# Tuning a helical minibinder against RsfS

The target was RsfS from Chloroflexota, a ribosomal silencing factor whose family keeps the ribosomal subunits from joining. Its binding site was a stretch of β-sheet bordered by loops and a short helix, with aromatic and aliphatic side chains lying between acidic ones.

Target sequence: MNQSLRDAAQDARLAVDLASEAIASDILLLDISTSSDFADYFVIMSASSVRQINSLSESIDKGLRDSGLTRHHKEGIASSGWVLLDFGDLIIHIFGIEQREHYNLESAWSQATEVIRLQ

Starting binder, 72 residues: SYKEQYYEVKAFFIKYASINMKNATPEERAMYYKKREEFMNVIREDPELSEEEKEEKIKLIEERGEALEAAQ

This is the structural model for those sequences.
Amino acid sequence: MNQSLRDAAQDARLAVDLASEAIASDILLLDISTSSDFADYFVIMSASSVRQINSLSESIDKGLRDSGLTRHHKEGIASSGWVLLDFGDLIIHIFGIEQREHYNLESAWSQATEVIRLQ
Amino acid sequence: SYKEQYYEVKAFFIKYASINMKNATPEERAMYYKKREEFMNVIREDPELSEEEKEEKIKLIEERGEALEAAQ
């Protein structure tokens, strides 16, 4: 991928669109670039089942890959209720509904700018 | 490879850096510091970064850690 032609904010918005199209709930896009040098954006979402966590992971992976952005790493399995997809400057967090509430990830990053919030 | 290790360590660091440190067990706190040190080490070893870039990245990680400790 040619990084000089790529806009991480556009990649993050595409991830939000892909999540929304795949019927994820409680989608949140955070700009963490002022609090972190390892990434610019978190996209956080909730899934209603282990099957949906897997489906979201596959859909987002494919959609970003089709746009020219390849995943560097995946951490976690769907049955754990927290899957992380690392695309470099963009990090995707897919939670089960209970795990979304339990981990409350956005509170640990409360200094971040909330760019998009979809229910 | 170095890149595989980098992203593996990064993912663990992100997850432990995202827990609520006020309610963290001693084990969870220890794991956060362990993963933070591992991530800083892979940054130090990054062949594509200048020494200045390494220092800047490590400084930001340390400053956030200090802020988290102060909030406890």

All structures and outcomes here were computed, so every verdict on binding is a prediction rather than a measurement.

Initially, the binder's first helix lay across target F38, E75, W82, L84 and D86, while its third helix reached target D37 and W109. Each design was made from, and compared with, the best so far, called the baseline.

## 1. E8D+K10E+K15R

E8D+K10E+K15R ranked far lower than the starting binder, which remained the baseline. Binder K10 had formed a salt bridge with target D86, K15 had rested on target E75, W82 and L84, and E8 had grazed target H73. The mutant could not be placed reliably, so its contacts were unknown. Reversing the charge beside D86 was a plausible culprit, though this design did not isolate it.

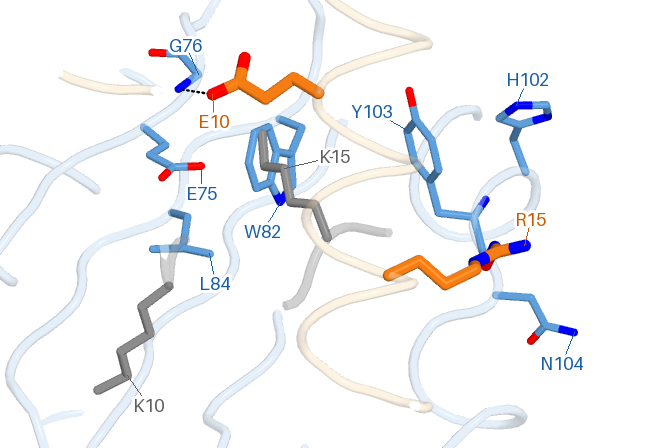
K15R and K10E are shown with target E75, W82 and L84, with old side chains gray, new ones orange and target residues blue. The close-ups each come from a single predicted structure, whose polar contacts are dashed; a bond that most other predictions lack is treated as absent in the text.

## 2. A17L

A17L underperformed badly in silico and was discarded. The first-helix alanine had only brushed target A108 and W109. Leucine packed against target F38 and W109, but in the binder's third helix K57 lost its packing on target D37, and L60 on target S36. The extra bulk may have wedged that helix away.

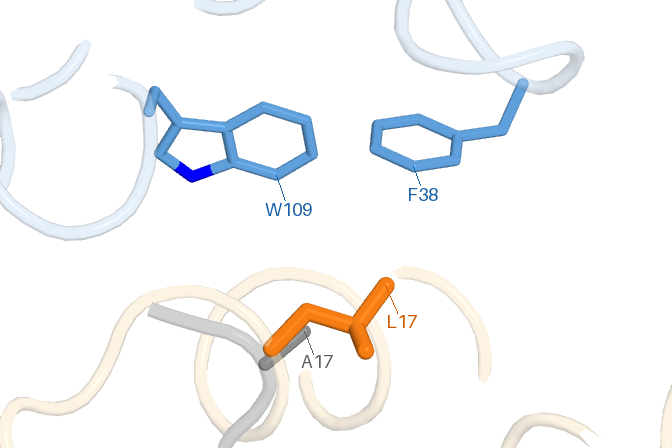
A17L is shown with target F38 and W109.

## 3. I14T

I14T was computed to be favorable and became the baseline. From the first helix, isoleucine had contacted target F38, F42, L84 and I91, and threonine kept all but I91. Binder E56 also came near the like-charged target D37. A smaller β-branched residue may have fitted this hydrophobic patch more comfortably, but the contacts did not explain the gain.

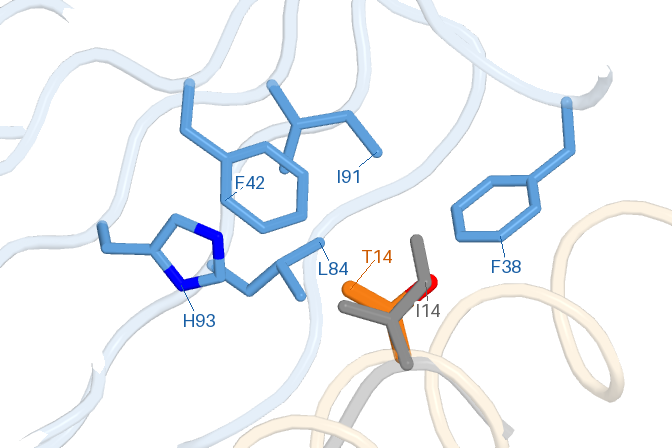
I14T appears with target F38, F42, L84, I91 and H93.

## 4. E37D+L60K+R64H

E37D+L60K+R64H ranked higher, and all three mutations were carried forward. In the third helix, K60 packed on target D37 as leucine had, and added a hydrogen bond to the backbone of target T34. Binder H64 preserved arginine's contacts with target A108 and W109, while binder position 37 stayed off the interface. Binder L68 now reached target A108, and E56 no longer sat close to target D37. Lysine plausibly suited this polar, acidic loop, but its contribution could not be separated.

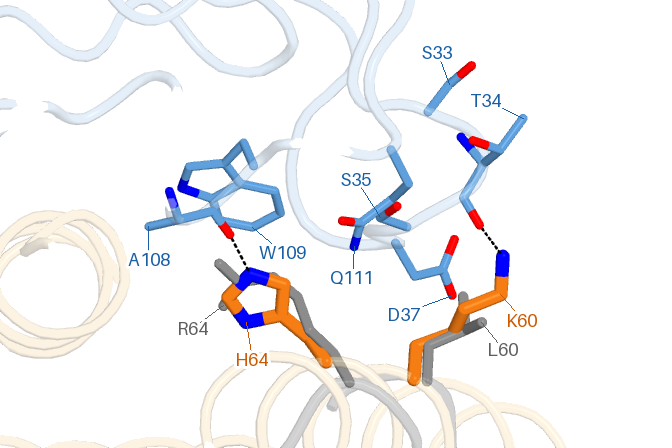
L60K and R64H are shown with target T34, D37, A108 and W109.

## 5. K15R+L68S

K15R+L68S was computed to be unfavorable and was dropped. Binder R15 gained a salt bridge and a backbone hydrogen bond with target E75, but gave up lysine's packing on target L84. In the third helix, serine lost leucine's contact with target A108. Lost nonpolar packing may have outweighed the new polar interactions, with either mutation potentially responsible.

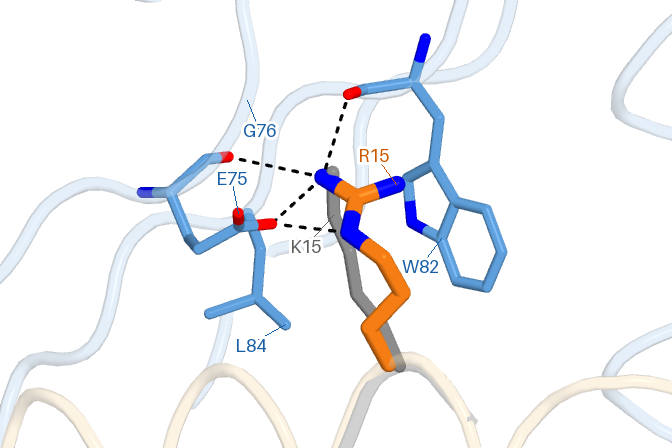
K15R is drawn with target E75, G76, W82 and L84.

## 6. N20P+V42L

N20P+V42L outperformed the baseline in silico and replaced it. In the loop after the first helix, N20 had touched target N104 and made a main-chain hydrogen bond with target Y103. Proline lost that bond but lay against target N104, S107 and A108, while binder N23 gained hydrogen bonds to the backbone of target H102 and Y103. Proline's rigid ring may have organized the loop. Binder position 42 made no lasting target contact either way, though an effect through the fold remained possible.

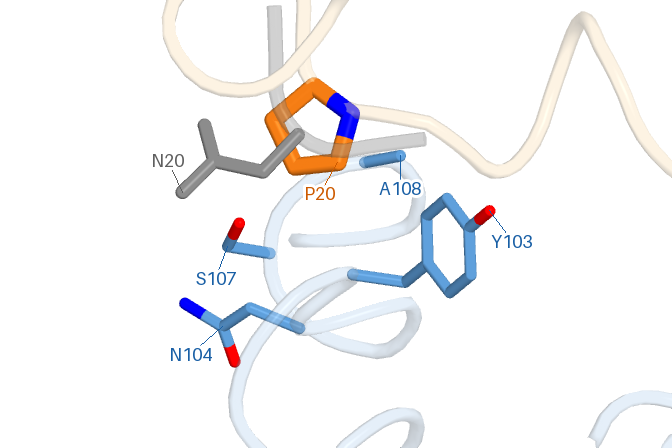
N20P is shown with target Y103, N104, S107 and A108.

## 7. K57R

K57R ranked about level with the baseline and was not kept. This third-helix residue still packed on target D37 but lost its hydrogen bond to that residue's backbone. Binder K60 picked up a salt bridge with D37 and a hydrogen bond to the backbone of target S33, perhaps in compensation.

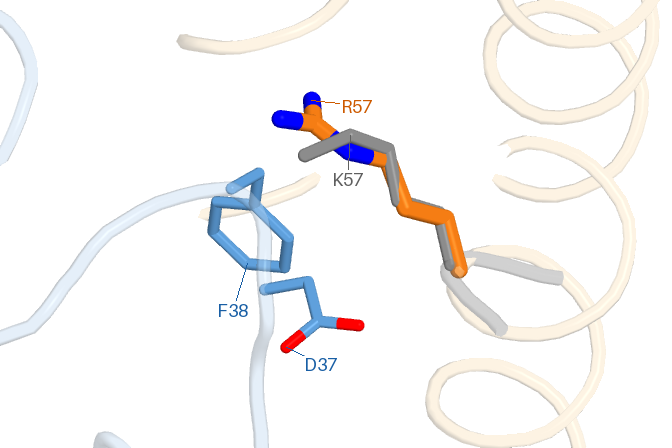
K57R appears with target D37 and F38.

## 8. F12Y+N23D+E56R

F12Y+N23D+E56R was computed to be roughly neutral, so the baseline stood. Binder Y12 lay on target E75 as phenylalanine had. R56 turned a like-charge approach to target D37 into a salt bridge, whereas binder D23 lost asparagine's hydrogen bonds to target H102 and Y103, as expected of a side chain that cannot donate them. Gain and loss may have cancelled, or neither mattered much.

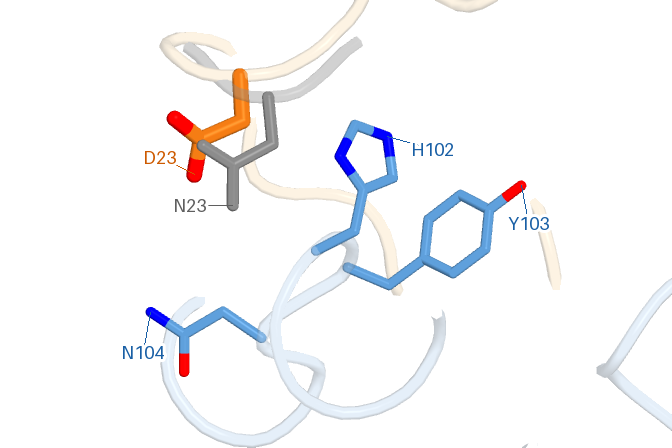
N23D is shown with target H102, Y103 and N104.

## 9. Y7N+E8V+P26E

Y7N+E8V+P26E left the ranking essentially unchanged and was set aside. Early in the first helix, N7 kept tyrosine's contact with target H73 but lost target H72, and V8 touched H73 as glutamate had. Binder position 26 remained outside the interface. This edge of the site seemed tolerant of quite different chemistry.

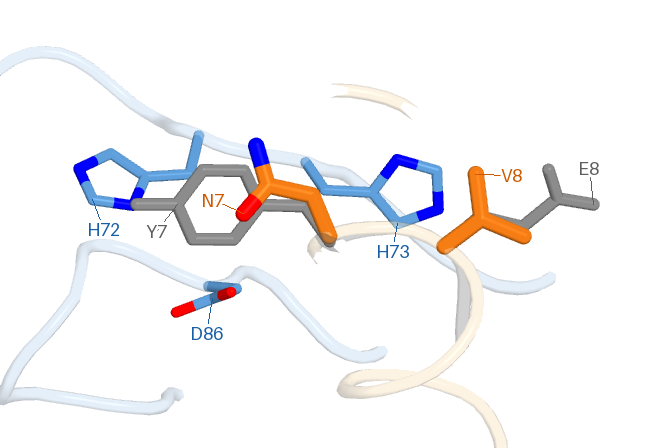
Y7N and E8V are drawn with target H72 and H73.

## 10. I19F+E28P+K60R

I19F+E28P+K60R was computed to be strongly unfavorable and was rejected. Where lysine had rested along target T34 to S36, R60 made backbone hydrogen bonds and a salt bridge with target D37. However, binder F19 lost isoleucine's contact with target W82, and neighboring P20 came off target N104, S107 and A108. Binder position 28 also lost a glancing contact with target Y103. A bulkier loop residue, or proline within the second helix, may have displaced the binder's loop.

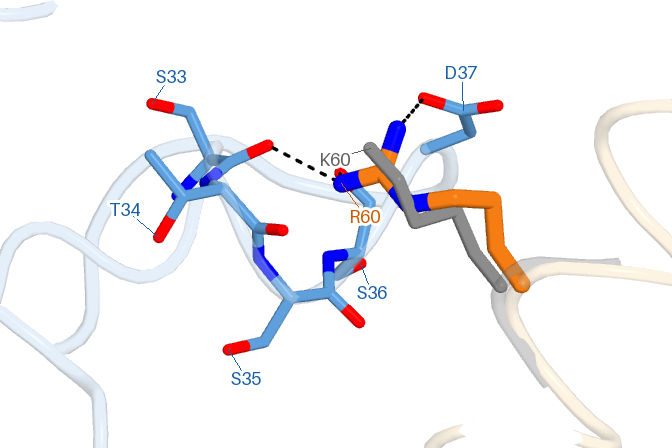
K60R is shown with target residues S33 through D37.

## 11. F12L

F12L performed on a par with the baseline in silico and was not adopted. Leucine lay against target E75 just as phenylalanine had, suggesting that this first-helix position did not need an aromatic ring. Nearby, binder A11 gained contact with target H73, while K15 lost target L84.

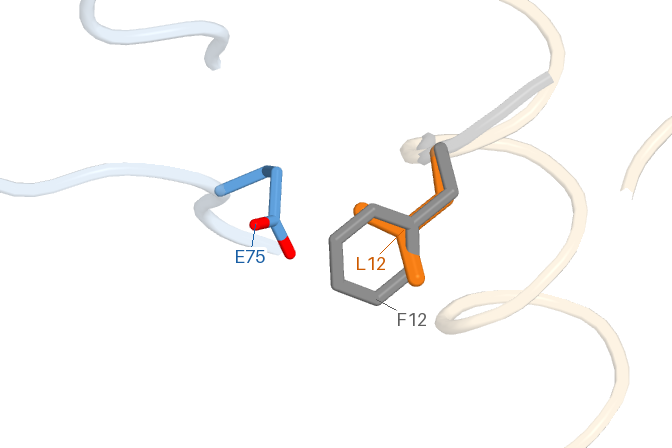
F12L appears with target E75.

## 12. F12I+E28Y

F12I+E28Y ranked lower, leaving the baseline in place. Binder I12 retained the contact with target E75, Y28 lost glutamate's light touch on target Y103, and binder N23 lost its hydrogen bond to Y103. Since leucine had been tolerated at position 12, either isoleucine's weaker helix preference or the large tyrosine might have been at fault. The contacts did not settle it.

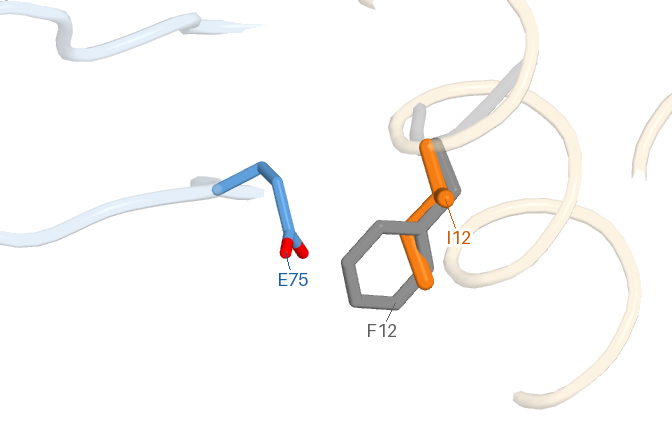
F12I is shown with target E75.

## 13. K15M+S18Y+I19Y

K15M+S18Y+I19Y underperformed by a wide margin in silico and was discarded. Binder M15 kept lysine's packing but lost its hydrogen bond to the backbone of target W82. At the end of the first helix, Y18 touched target W82 and Y103, giving up serine's contact with target L105 and hydrogen bond to target W109. Binder Y19 only skimmed the surface, and P20 lost target N104 and A108. The adjacent tyrosines probably overcrowded this corner, although neither was tested alone.

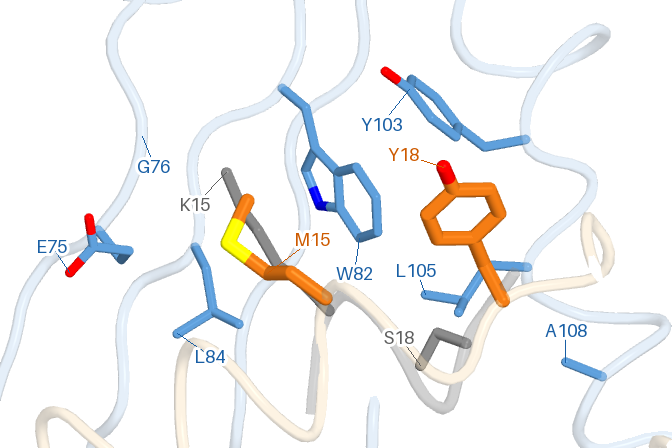
S18Y and K15M are drawn with target E75, W82, L84, Y103 and L105.

## 14. K10E+E28Q+K57E

K10E+E28Q+K57E ranked far lower and was not retained. In the baseline, binder K10 had paired with target D86, K57 had engaged target D37, and E28 had grazed target Y103. No dependable binding pose emerged for the mutant. Placing glutamates opposite both aspartates suggested electrostatic repulsion.

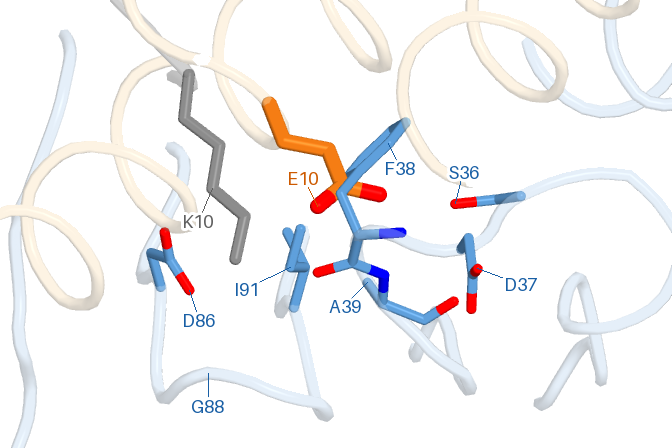
K10E, overlaid on the baseline's pose, is shown with target D37, F38, D86 and G88.

## 15. P20K+N23S

P20K+N23S was computed to be highly unfavorable, and the baseline held. Binder K20 merely brushed target N104 and S107, where proline had packed, and S23 lost asparagine's hydrogen bonds to target H102 and Y103. Binder I19 also slipped off target W82. Because design 8 had lost the N23 bonds without an overall penalty, removing proline seemed the likelier cause.

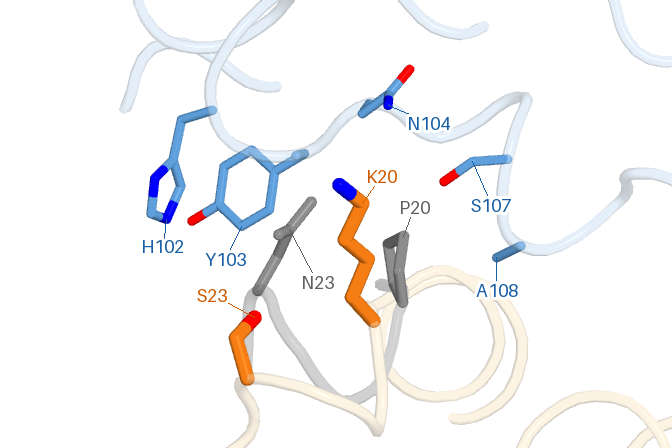
P20K and N23S appear with target H102, Y103, N104, S107 and A108.

## 16. K10E

K10E alone sharply underperformed in silico and was rejected. Glutamate still touched target F38, but lost lysine's hydrogen bonds to the backbone of target F38 and G88 and faced target D86 with a like charge. Further along the first helix, A11 and K15 lost their packing on target E75. This charge reversal could by itself have accounted for much of the decline in designs 1 and 14.

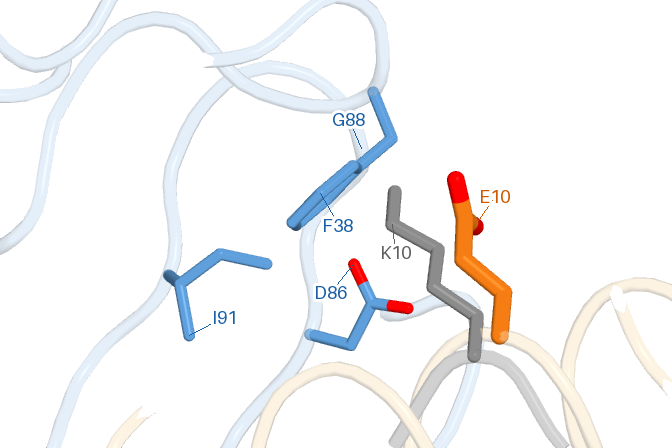
K10E is shown with target F38, D86, G88 and I91.

## The final binder and what RsfS favored

Design 6 was the best overall. Carrying I14T+N20P+E37D+V42L+L60K+R64H, it ranked far higher than the start and had a confidently predicted interface.

Final sequence: SYKEQYYEVKAFFTKYASIPMKNATPEERAMYYKKRDEFMNLIREDPELSEEEKEEKIKKIEEHGEALEAAQ

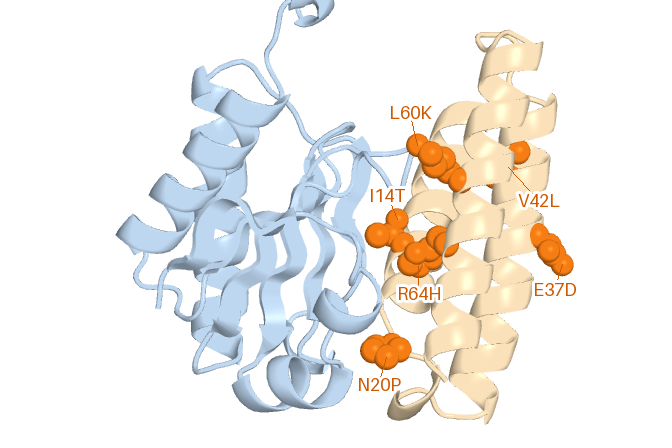
The final complex is shown with the target pale blue, the binder pale orange and side chains that differ from the start as orange spheres.

The predictions favored a first helix anchored by lysine at position 10, paired with target D86. They preferred threonine to isoleucine at binder position 14, over target F42 and L84, and alanine to leucine at position 17. The best design also kept K15 across target E75 and W82, and a small, polar S18 beside target W109, though neither was varied alone.

Beyond that helix, on evidence from combined mutations, the predictions favored a binder loop with I19 on target W82 and Y103 and a rigid P20 against target N104, S107 and A108. In the third helix they favored K57 and K60 along the target's T34 to D37 loop, H64 on target W109 and L68 on target A108. Binder positions 7, 8 and 12 appeared more forgiving.

They disfavored an acidic residue facing target D86, added bulk at binder positions 17 to 19, and changes that loosened P20. Extra salt bridges did not raise the ranking in designs that gave up other contacts.